Substitutions in a minibinder against a PucR family regulator

The target is a PucR family transcriptional regulator from Erysipelotrichia, possibly a single domain of it.

Target sequence: MVKYYFFISQKDINAERFNAALVSSYKNIFSITFFDGRSGYVLSDEHLYDYLESLIPVIMSDTDNSYQFLMSHDDSQVSRTAMKKMTKSRGVHLSTMADILLNLALENDFELISLAKRQYAAISRPLMVTAEMFISCGLNASLAAKKLYVHRNTFAYRLNQFIEATNLDIRDFHNALFFNIFTKLISNSRIQ

Starting binder sequence: MSSSFLETTLFLDSKEDEDRTEKVAKEMLKQAERTGVPFLPSQAENAKKILKLLEEYRAKKKQ

A model of the two together, with the target as the first chain:
């Protein structure tokens, strides 16, 4: 599964040293893209996240710099906005989209949730129900299909349609957590 | 004109790396084109850039 690891640094980045530090530390770096002298993203698999907490101090020492990293599922306006807003959390070097979405809501900053509402506005009711039941059943498709009283083939089809429609593979825990928090937040904002 | 600093580096040490990079970029492009999600144009742009860089790399190797 492909993940976007957005980064922002304290100082101008030497691209050659930064690239070398990452590639020497992790095998599955697909590409590194710089937006400017201090920001960009690393394209990698989902497993890089598990190592980044221990790798970031090494990379900071090797490059004489300080970084914040954000793991996301896409390169969207929602993701780019989350990257820019993660700098509010000084001393935090690694965040997920779920972390940023929740923290911004707790700070009464609703820009990100408003963007996410627009990005996911076209999801049909059957696909929403499918995704919510899948997540509530602990990412267990067989149990979710039983609770919805649908055939397993119908459920699998709808889950695949959700993933294709959103580019959000909720079989991944961090993607599922992001979507769960998103749906909880938009439900609460509609109560009052 | 635009002062873009977009620099993309690929890491292609083997045929397997090339095939994986191509598969990943093609899937990114297909997803961005199929979903109709209005906020994924950057993913399509990134995928196209990766495929272009891979094509250029392969053209140089062929000689």
């Amino acid at each position: 599964m492909v993940k976007y690891y957005f980064f922002i640094s304290q100082k101008d980045i030497n691209a050659e040293r930064f690239n070398a530090a990452l590639v020497s530390s992790y095998k599955n770096i697909f590409s590194i893209t710089f937006f400017d002298g201090r920001s960009g993203y690393v394209l990698s698999d989902e497993h890089l996240y598990d190592y980044l907490e221990s790798l970031i101090p090494v990379i900071m020492s090797d490059t004489d710099n300080s970084y914040q990293f954000l793991m996301s599922h896409d390169d969207s306006q929602v993701s780019r906005t989350a990257m820019k807003k993660m700098t509010k959390s000084r001393g935090v070097h690694l965040s997920t989209m779920a972390d940023i979405l929740l923290n911004l809501a707790l700070e009464n900053d609703f820009e990100l949730i408003s963007l996410a509402k627009r990005q996911y506005a076209a999801i049909s009711r059957p696909l929403m129900v499918t995704a919510e039941m899948f997540i509530s059943c602990g990412l267990n498709a067989s149990l979710a299909a039983k609770k919805l009283y649908v055939h397993r083939n119908t459920f699998a089809y709808r889950l695949n349609q959700f993933i294709e429609a959103t580019n959000l593979d909720i079989r991944d825990f961090h993607n599922a957590l992001f979507f769960n928090i998103f749906t909880k937040l938009i439900s609460n904002s509609r109560i009052q | 004109m635009s002062s873009s600093f977009l620099e993309t580096t690929l890491f292609l040490d083997s045929k397997e790396d090339e095939d994986r990079t191509e598969k990943v970029a093609k899937e990114m492009l297909k997803q961005a084109e199929r979903t109709g999600v209005p906020f994924l144009p950057s993913q399509a742009e990134n995928a196209k850039k990766i495929l272009k860089l891979l094509e250029e790399y392969r053209a140089k190797k062929k000689q």

All structures and effects on binding described here come from computation, not experiment.

The first variant, R20->F/V37->F, ranked lower than the starting binder. On the binder's first helix, F20 kept the arginine's packing against target F30 and also reached target V2. In the following loop, however, V37 had rested on target Q119, whereas F37 found no stable partner. Neighbouring binder F39 also lost its packing on target Q77, so disturbing this loop may have outweighed the added contact.

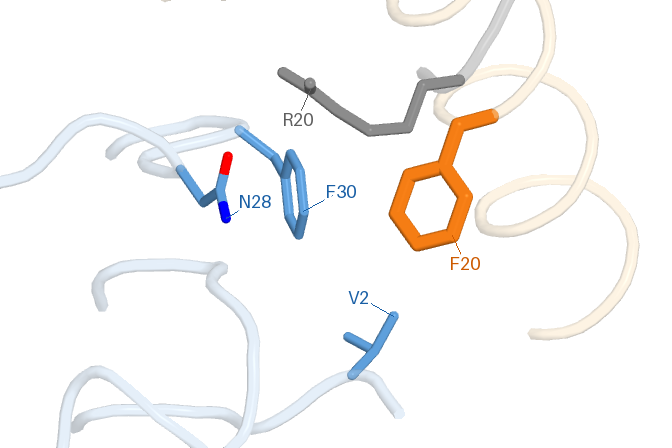
R20->F beside target V2, N28 and F30, with the old side chain in gray, the new one in orange and target residues in blue. Only one of the repeated predictions is pictured each time, with dashes for its possible hydrogen bonds; the discussion ignores those that don't recur across predictions.

With E7->D/F11->I, the modelled interaction got weaker. Position 7, in the binder's strand, kept its backbone hydrogen bond to target F34. Just past the strand, F11 had lain against target N19, V23, I29, S31 and I32. Isoleucine retained V23 and I29 and gained contact with target F30, including a backbone hydrogen bond, but let go of the rest. It probably covered this patch less fully than the ring.

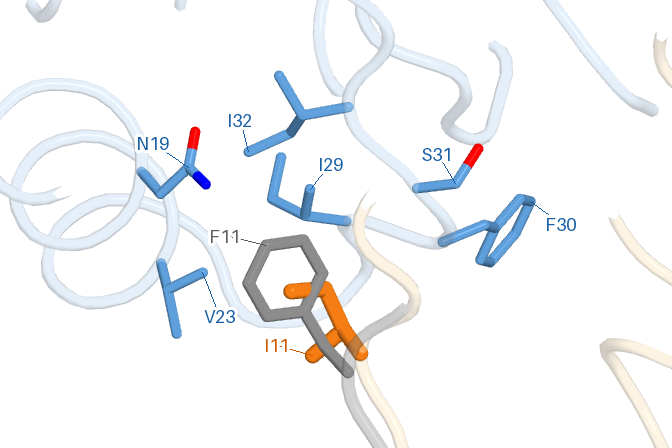
F11->I with target N19, V23, I29, F30, S31 and I32.

F5->Y/V37->A left predicted binding essentially unchanged. In the binder's opening loop, F5 had packed on target D36. Tyrosine lay instead against target T33 and F35 and hydrogen-bonded to D75 and R80. Meanwhile, A37 lost the valine's contact with target Q119, so gains and losses may have cancelled.

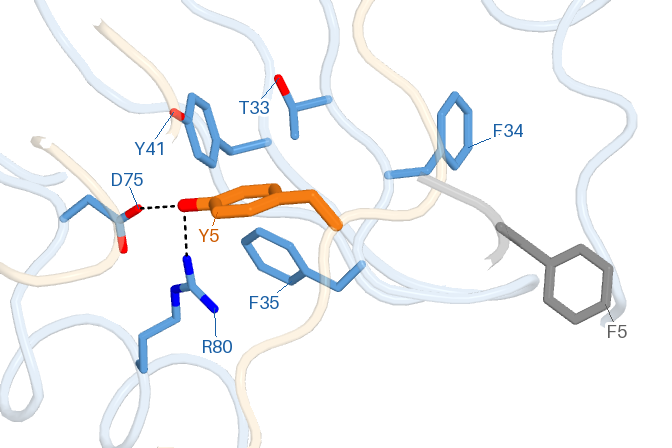
F5->Y, with the old binder laid onto the new pose, near target T33, F34, F35, Y41, D75 and R80.

E7->G/Q31->R was predicted to strengthen binding. Glycine preserved the strand's hydrogen bond to target F34, which needs only backbone atoms. On the first helix, Q31 had packed on target N167, while arginine only grazed target I163, E164 and N167. Elsewhere, binder M28 reached target V2, and binder N46 gained a hydrogen bond to target Y4. Neither substitution's own contacts explained the gain, but both entered the baseline.

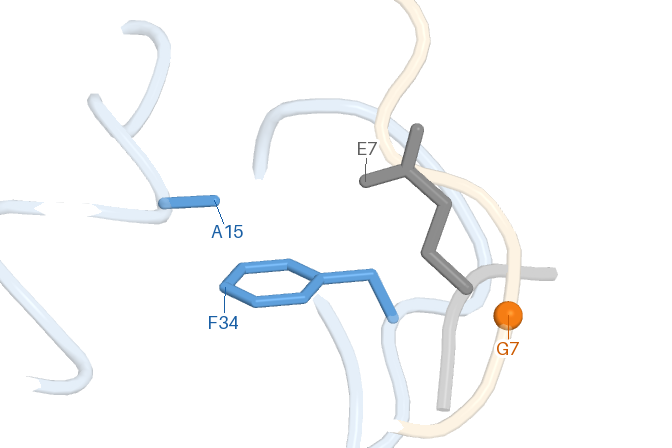
E7->G beside target A15 and F34.

V24->L/M28->I ranked far below that baseline. Both positions face the target's sheet from the first helix. Leucine kept the valine's contacts with target V2 and F30 and added L43. Methionine had packed on target V2 and L43, but isoleucine hardly reached them, and binder N46 lost its bond to target Y4. A shorter, branched residue at 28 may have fitted poorly, or the larger leucine may have displaced the helix.

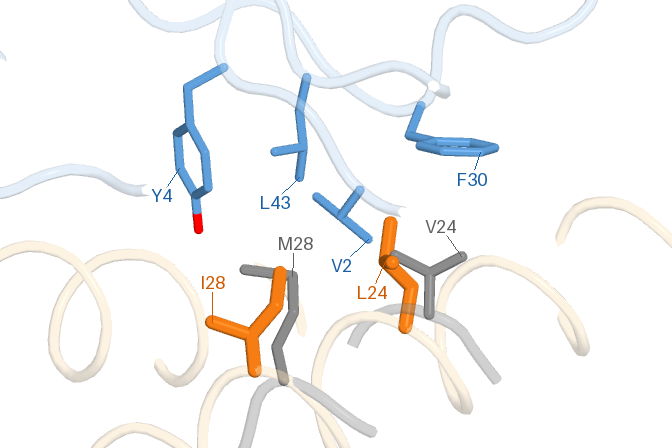
V24->L/M28->I opposite target V2, Y4, F30 and L43.

Predicted binding was sharply reduced by R31->Q/S42->G. Glutamine replaced the arginine's glancing contacts with packing and a hydrogen bond to target N167. On the second helix, however, S42 had packed on target D75 and bonded to its backbone, and glycine did neither. Binder R34 also lost its salt bridge to target E164. Glycine was the likelier cause, since it removed a hydroxyl and tends to loosen helices.

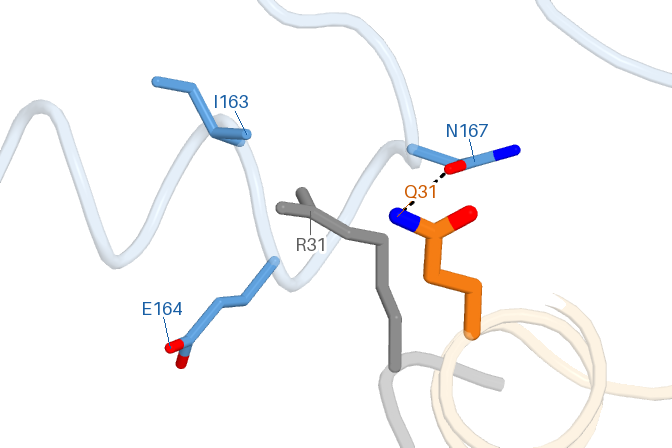
R31->Q near target I163, E164 and N167.

T8->E/V24->M also ranked much lower. In the baseline, binder T8 hydrogen-bonded to target T33, and binder V24 sat against target V2 and F30. The variant could not be placed reliably on the target, so its contacts were unknown. A charge on the paired strand or a longer side chain under the helix could each have interfered.

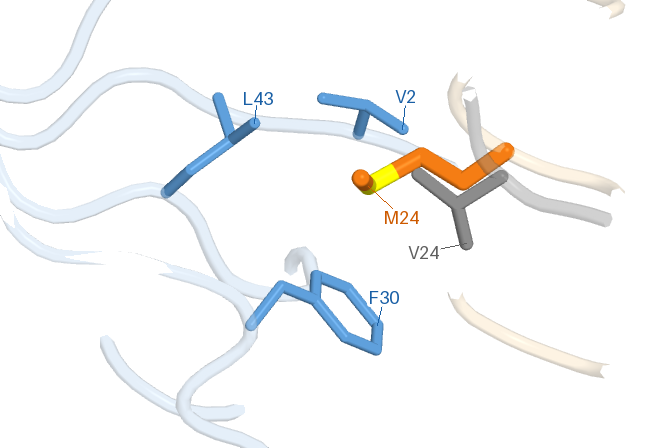
V24->M with target V2, F30 and L43.

The modelled interaction got stronger with L6->I/M28->Q/R31->Q. Loop residue 6 moved its packing from target D36 to the more hydrophobic F35. Q28 kept the methionine's contact with target V2 and traded L43 for packing and a hydrogen bond with Y4, which plausibly suited an unbranched side chain with a polar tip. Q31 packed on target N167 and bonded to it through backbone, and binder F39 regained a backbone bond to target Q77. No substitution could be credited alone. All three joined G7 in the baseline, returning position 31 to its original glutamine.

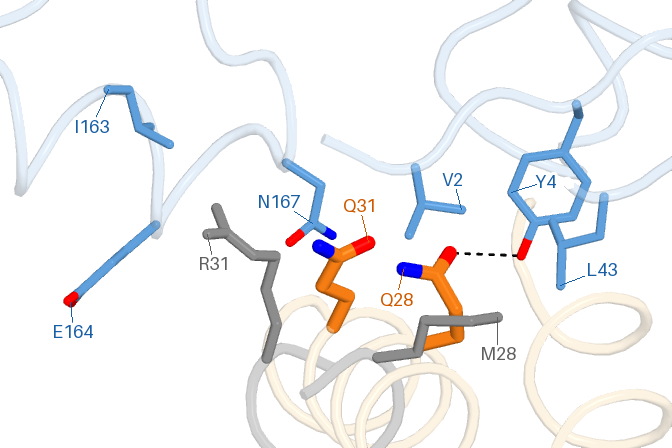
M28->Q/R31->Q with target V2, Y4, L43, I163, E164 and N167.

I6->F/F11->W/F39->M was predicted to weaken binding greatly. W11 touched the same target residues as the phenylalanine, but F6 lost the isoleucine's packing on target F35. In the loop between the helices, F39 had packed on target Q77, R118 and Q119 and made the backbone bond to Q77, whereas methionine held no lasting contact. The whole binder shifted, perhaps because two separate footholds were lost together.

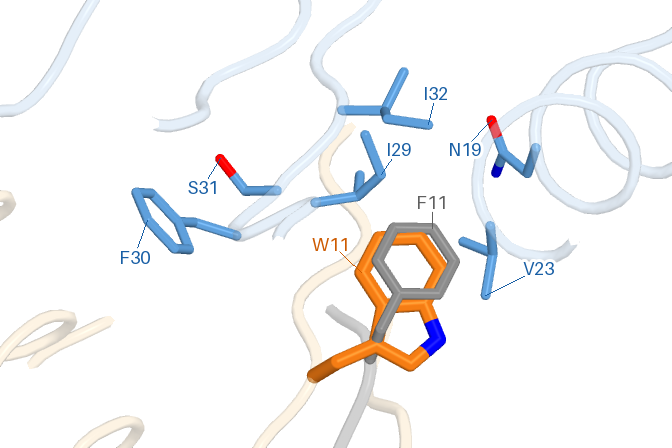
F11->W against target N19, V23, I29, F30, S31 and I32.

Next, I6->V/R34->F ranked lower. Valine still packed on target F35, as isoleucine had. On the first helix, R34 had hydrogen-bonded to target N167 and the backbone of E164, while phenylalanine kept only the packing on E164. This polar, acidic spot probably suited a positively charged hydrogen-bond donor better, although the smaller valine may also have contributed.

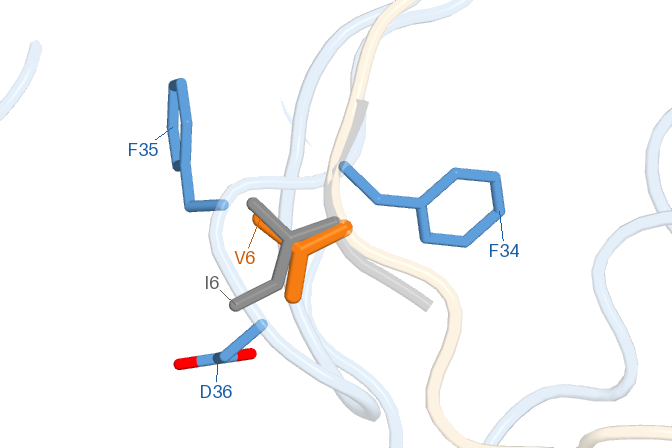
I6->V beside target F34, F35 and D36.

F11->V/L40->F brought a large drop in predicted binding. Like isoleucine earlier, V11 touched target V23, I29 and F30 but gave up N19, S31 and I32. Loop residue 40 kept target D74 and exchanged S76 for Q119. The result again suggested that a small side chain underfilled the site at 11, though the added bulk at 40 could have shared the blame.

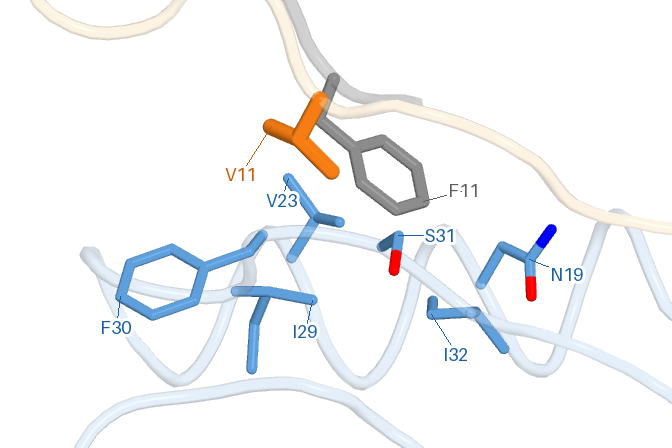
F11->V with target N19, V23, I29, F30, S31 and I32.

With S4->W/T8->I, the modelled interaction became much weaker. Binder S4 had only brushed target G37, and tryptophan settled on no partner. I8 packed on target T33 but lacked the threonine's hydroxyl and lost the hydrogen bond. Between these positions, binder F5 came away from target A15 and F34, and binder I6 from target F35. Either substitution might have unseated this stretch.

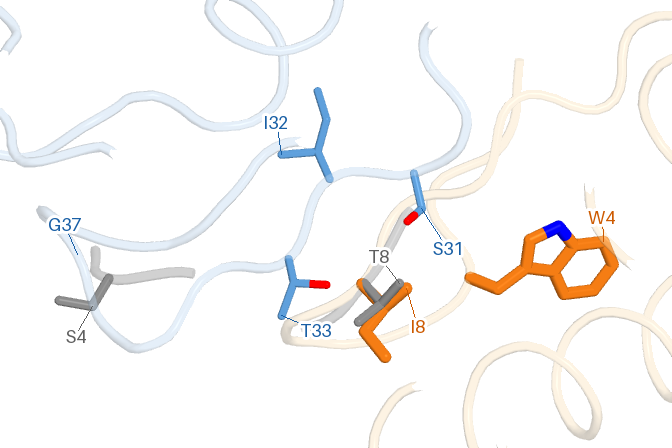
S4->W/T8->I near target S31, I32, T33 and G37.

Predicted binding was improved by T35->I/P38->E. Late in the first helix, T35 had made only faint contact with target A165 and N167, whereas isoleucine packed on T166 and N167. Loop position 38 had no persistent target contact as either proline or glutamate. Fuller packing at 35 was the more visible explanation, but an indirect effect through the loop remained possible. Both substitutions were carried into the baseline.

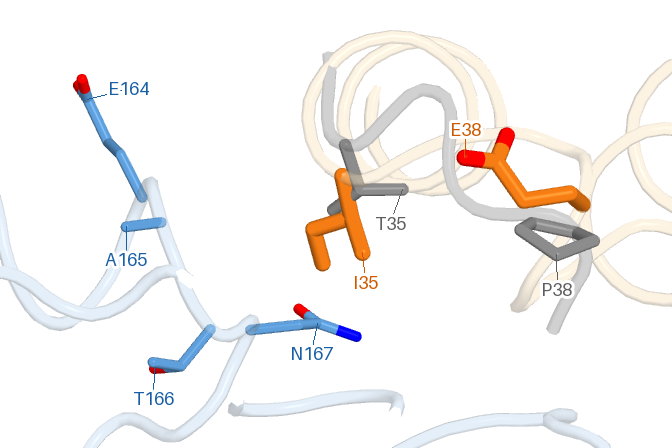
T35->I/P38->E with target E164, A165, T166 and N167.

Against this baseline, S3->Y/F11->L/Q31->T ranked lower. Binder position 3 stayed free of the target either way. L11 kept only target V23 and I29 from the phenylalanine's patch, and T31 still packed on target N167 but lost the glutamine's hydrogen bond. Shrinking these side chains probably cost more than was recovered elsewhere, where binder R34 formed a salt bridge with target E164.

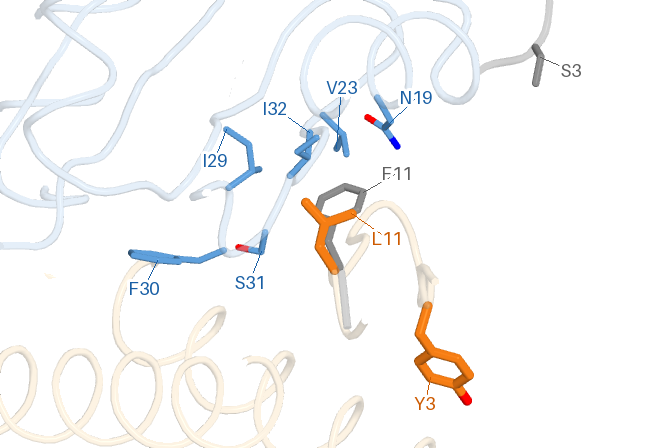
S3->Y/F11->L, with target N19, V23, I29, F30, S31 and I32.

V24->I/K30->R/Q31->R made no appreciable difference to predicted binding. I24 packed on target V2 and F30 as valine had, and R31 matched the glutamine's contacts with target N167. Binder K30 had had no regular partner, but arginine there formed a salt bridge with target E164, as did binder R34. Binder R20 lost a hydrogen bond to target N28. The added salt bridges thus came with no net advantage.

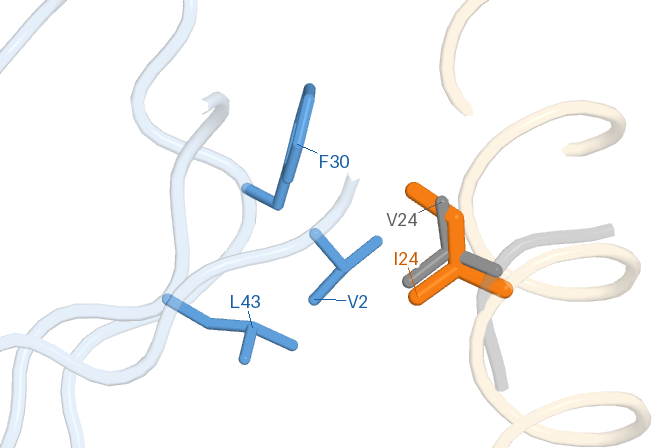
V24->I facing target V2, F30 and L43.

L10->R/F11->L was predicted to weaken binding severely. Binder L10 had skimmed target F30 and S31, while arginine packed on target V23, previously a partner of binder F11. L11 now touched only target F30 and S31. Binder G7 also lost its backbone bond to target F34, suggesting that rearranging this loop had disturbed the adjoining strand pairing.

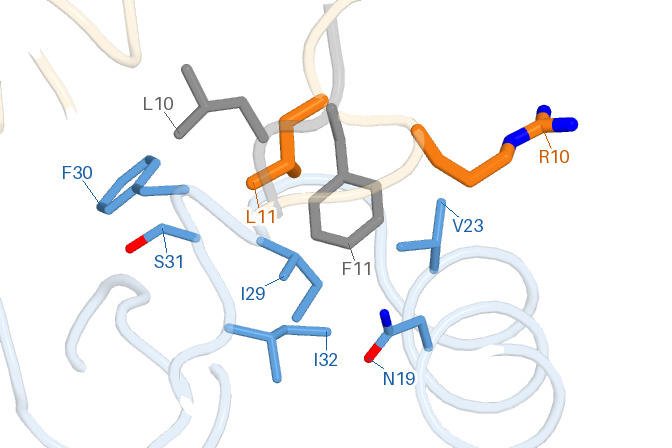
L10->R/F11->L among target N19, V23, I29, F30, S31 and I32.

For I6->K/V24->I, predicted binding was about the same. I6 had packed on target F35 and D36, and lysine kept F35, presumably through the hydrocarbon part of its side chain. I24 again preserved the valine's contacts with target V2 and F30, supporting the idea that either beta-branched residue fitted there.

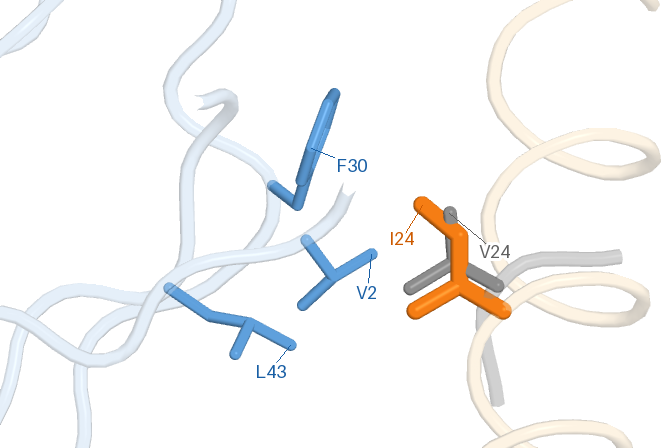
V24->I next to target V2, F30 and L43.

V24->G/S42->P ranked far lower, and the model found no dependable arrangement for the complex. Glycine removed the side chain that had packed on target V2 and F30. Binder S42 only lightly touched target D75 and R80 in this baseline, but proline could have constrained the backbone of the second helix. With no new contacts to inspect, these explanations could not be separated.

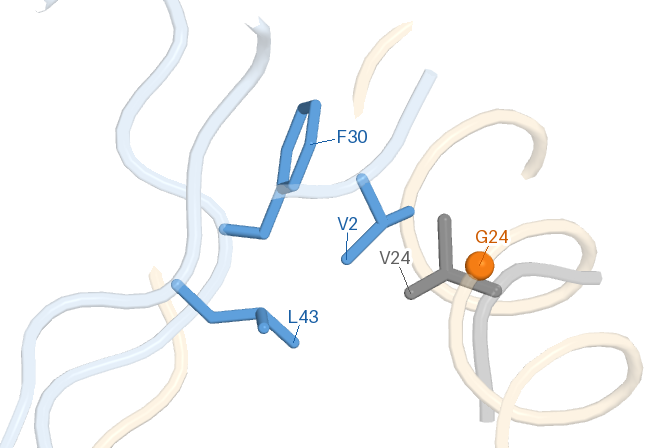
V24->G opposite target V2, F30 and L43.

The best design overall was therefore the baseline carrying L6->I/E7->G/M28->Q/T35->I/P38->E. It ranked far higher than the starting binder, and its interface was predicted with confidence.

Final binder sequence: MSSSFIGTTLFLDSKEDEDRTEKVAKEQLKQAERIGVEFLPSQAENAKKILKLLEEYRAKKKQ

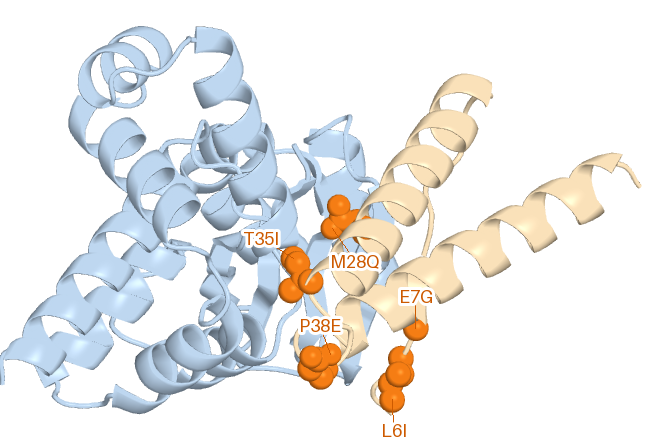
The whole final complex, with the target in pale blue, the binder in pale orange and side chains that differ from the start as orange spheres.

For this target, the predictions favored a binder strand paired through its backbone, with G7 bonding to target F34 and T9 to target I32, while the hydroxyl-bearing T8 met target T33. Beside the strand, they favored phenylalanine at binder 11, covering target N19, V23, I29, S31 and I32. Every variant that replaced it ranked lower, although each carried other substitutions too. Binder 6 rested on target F35 and accepted isoleucine or lysine.

Along the first helix, the favored side chains were valine or isoleucine at 24 against target V2 and F30, and glutamine at 28 to pack on and bond with target Y4. Around target E164, T166 and N167, the preferred set was a long polar residue at binder 31, arginine at 34 and isoleucine at 35. Beyond these, aromatic binder F39 lay on target R118 and Q119, and polar binder Q43 and N46 engaged target Y4, Y41 and D75.

The predictions argued against shrinking binder 11, losing the hydroxyl at 8 or the ring at 39, putting glycine, leucine or methionine at 24, and putting glycine or proline at 42. These cautions all rested on combined substitutions. Extra aromatic bulk and extra salt bridges gave no dependable predicted gain, and the higher-ranked designs were those that kept the strand pairing and its neighbouring packing intact.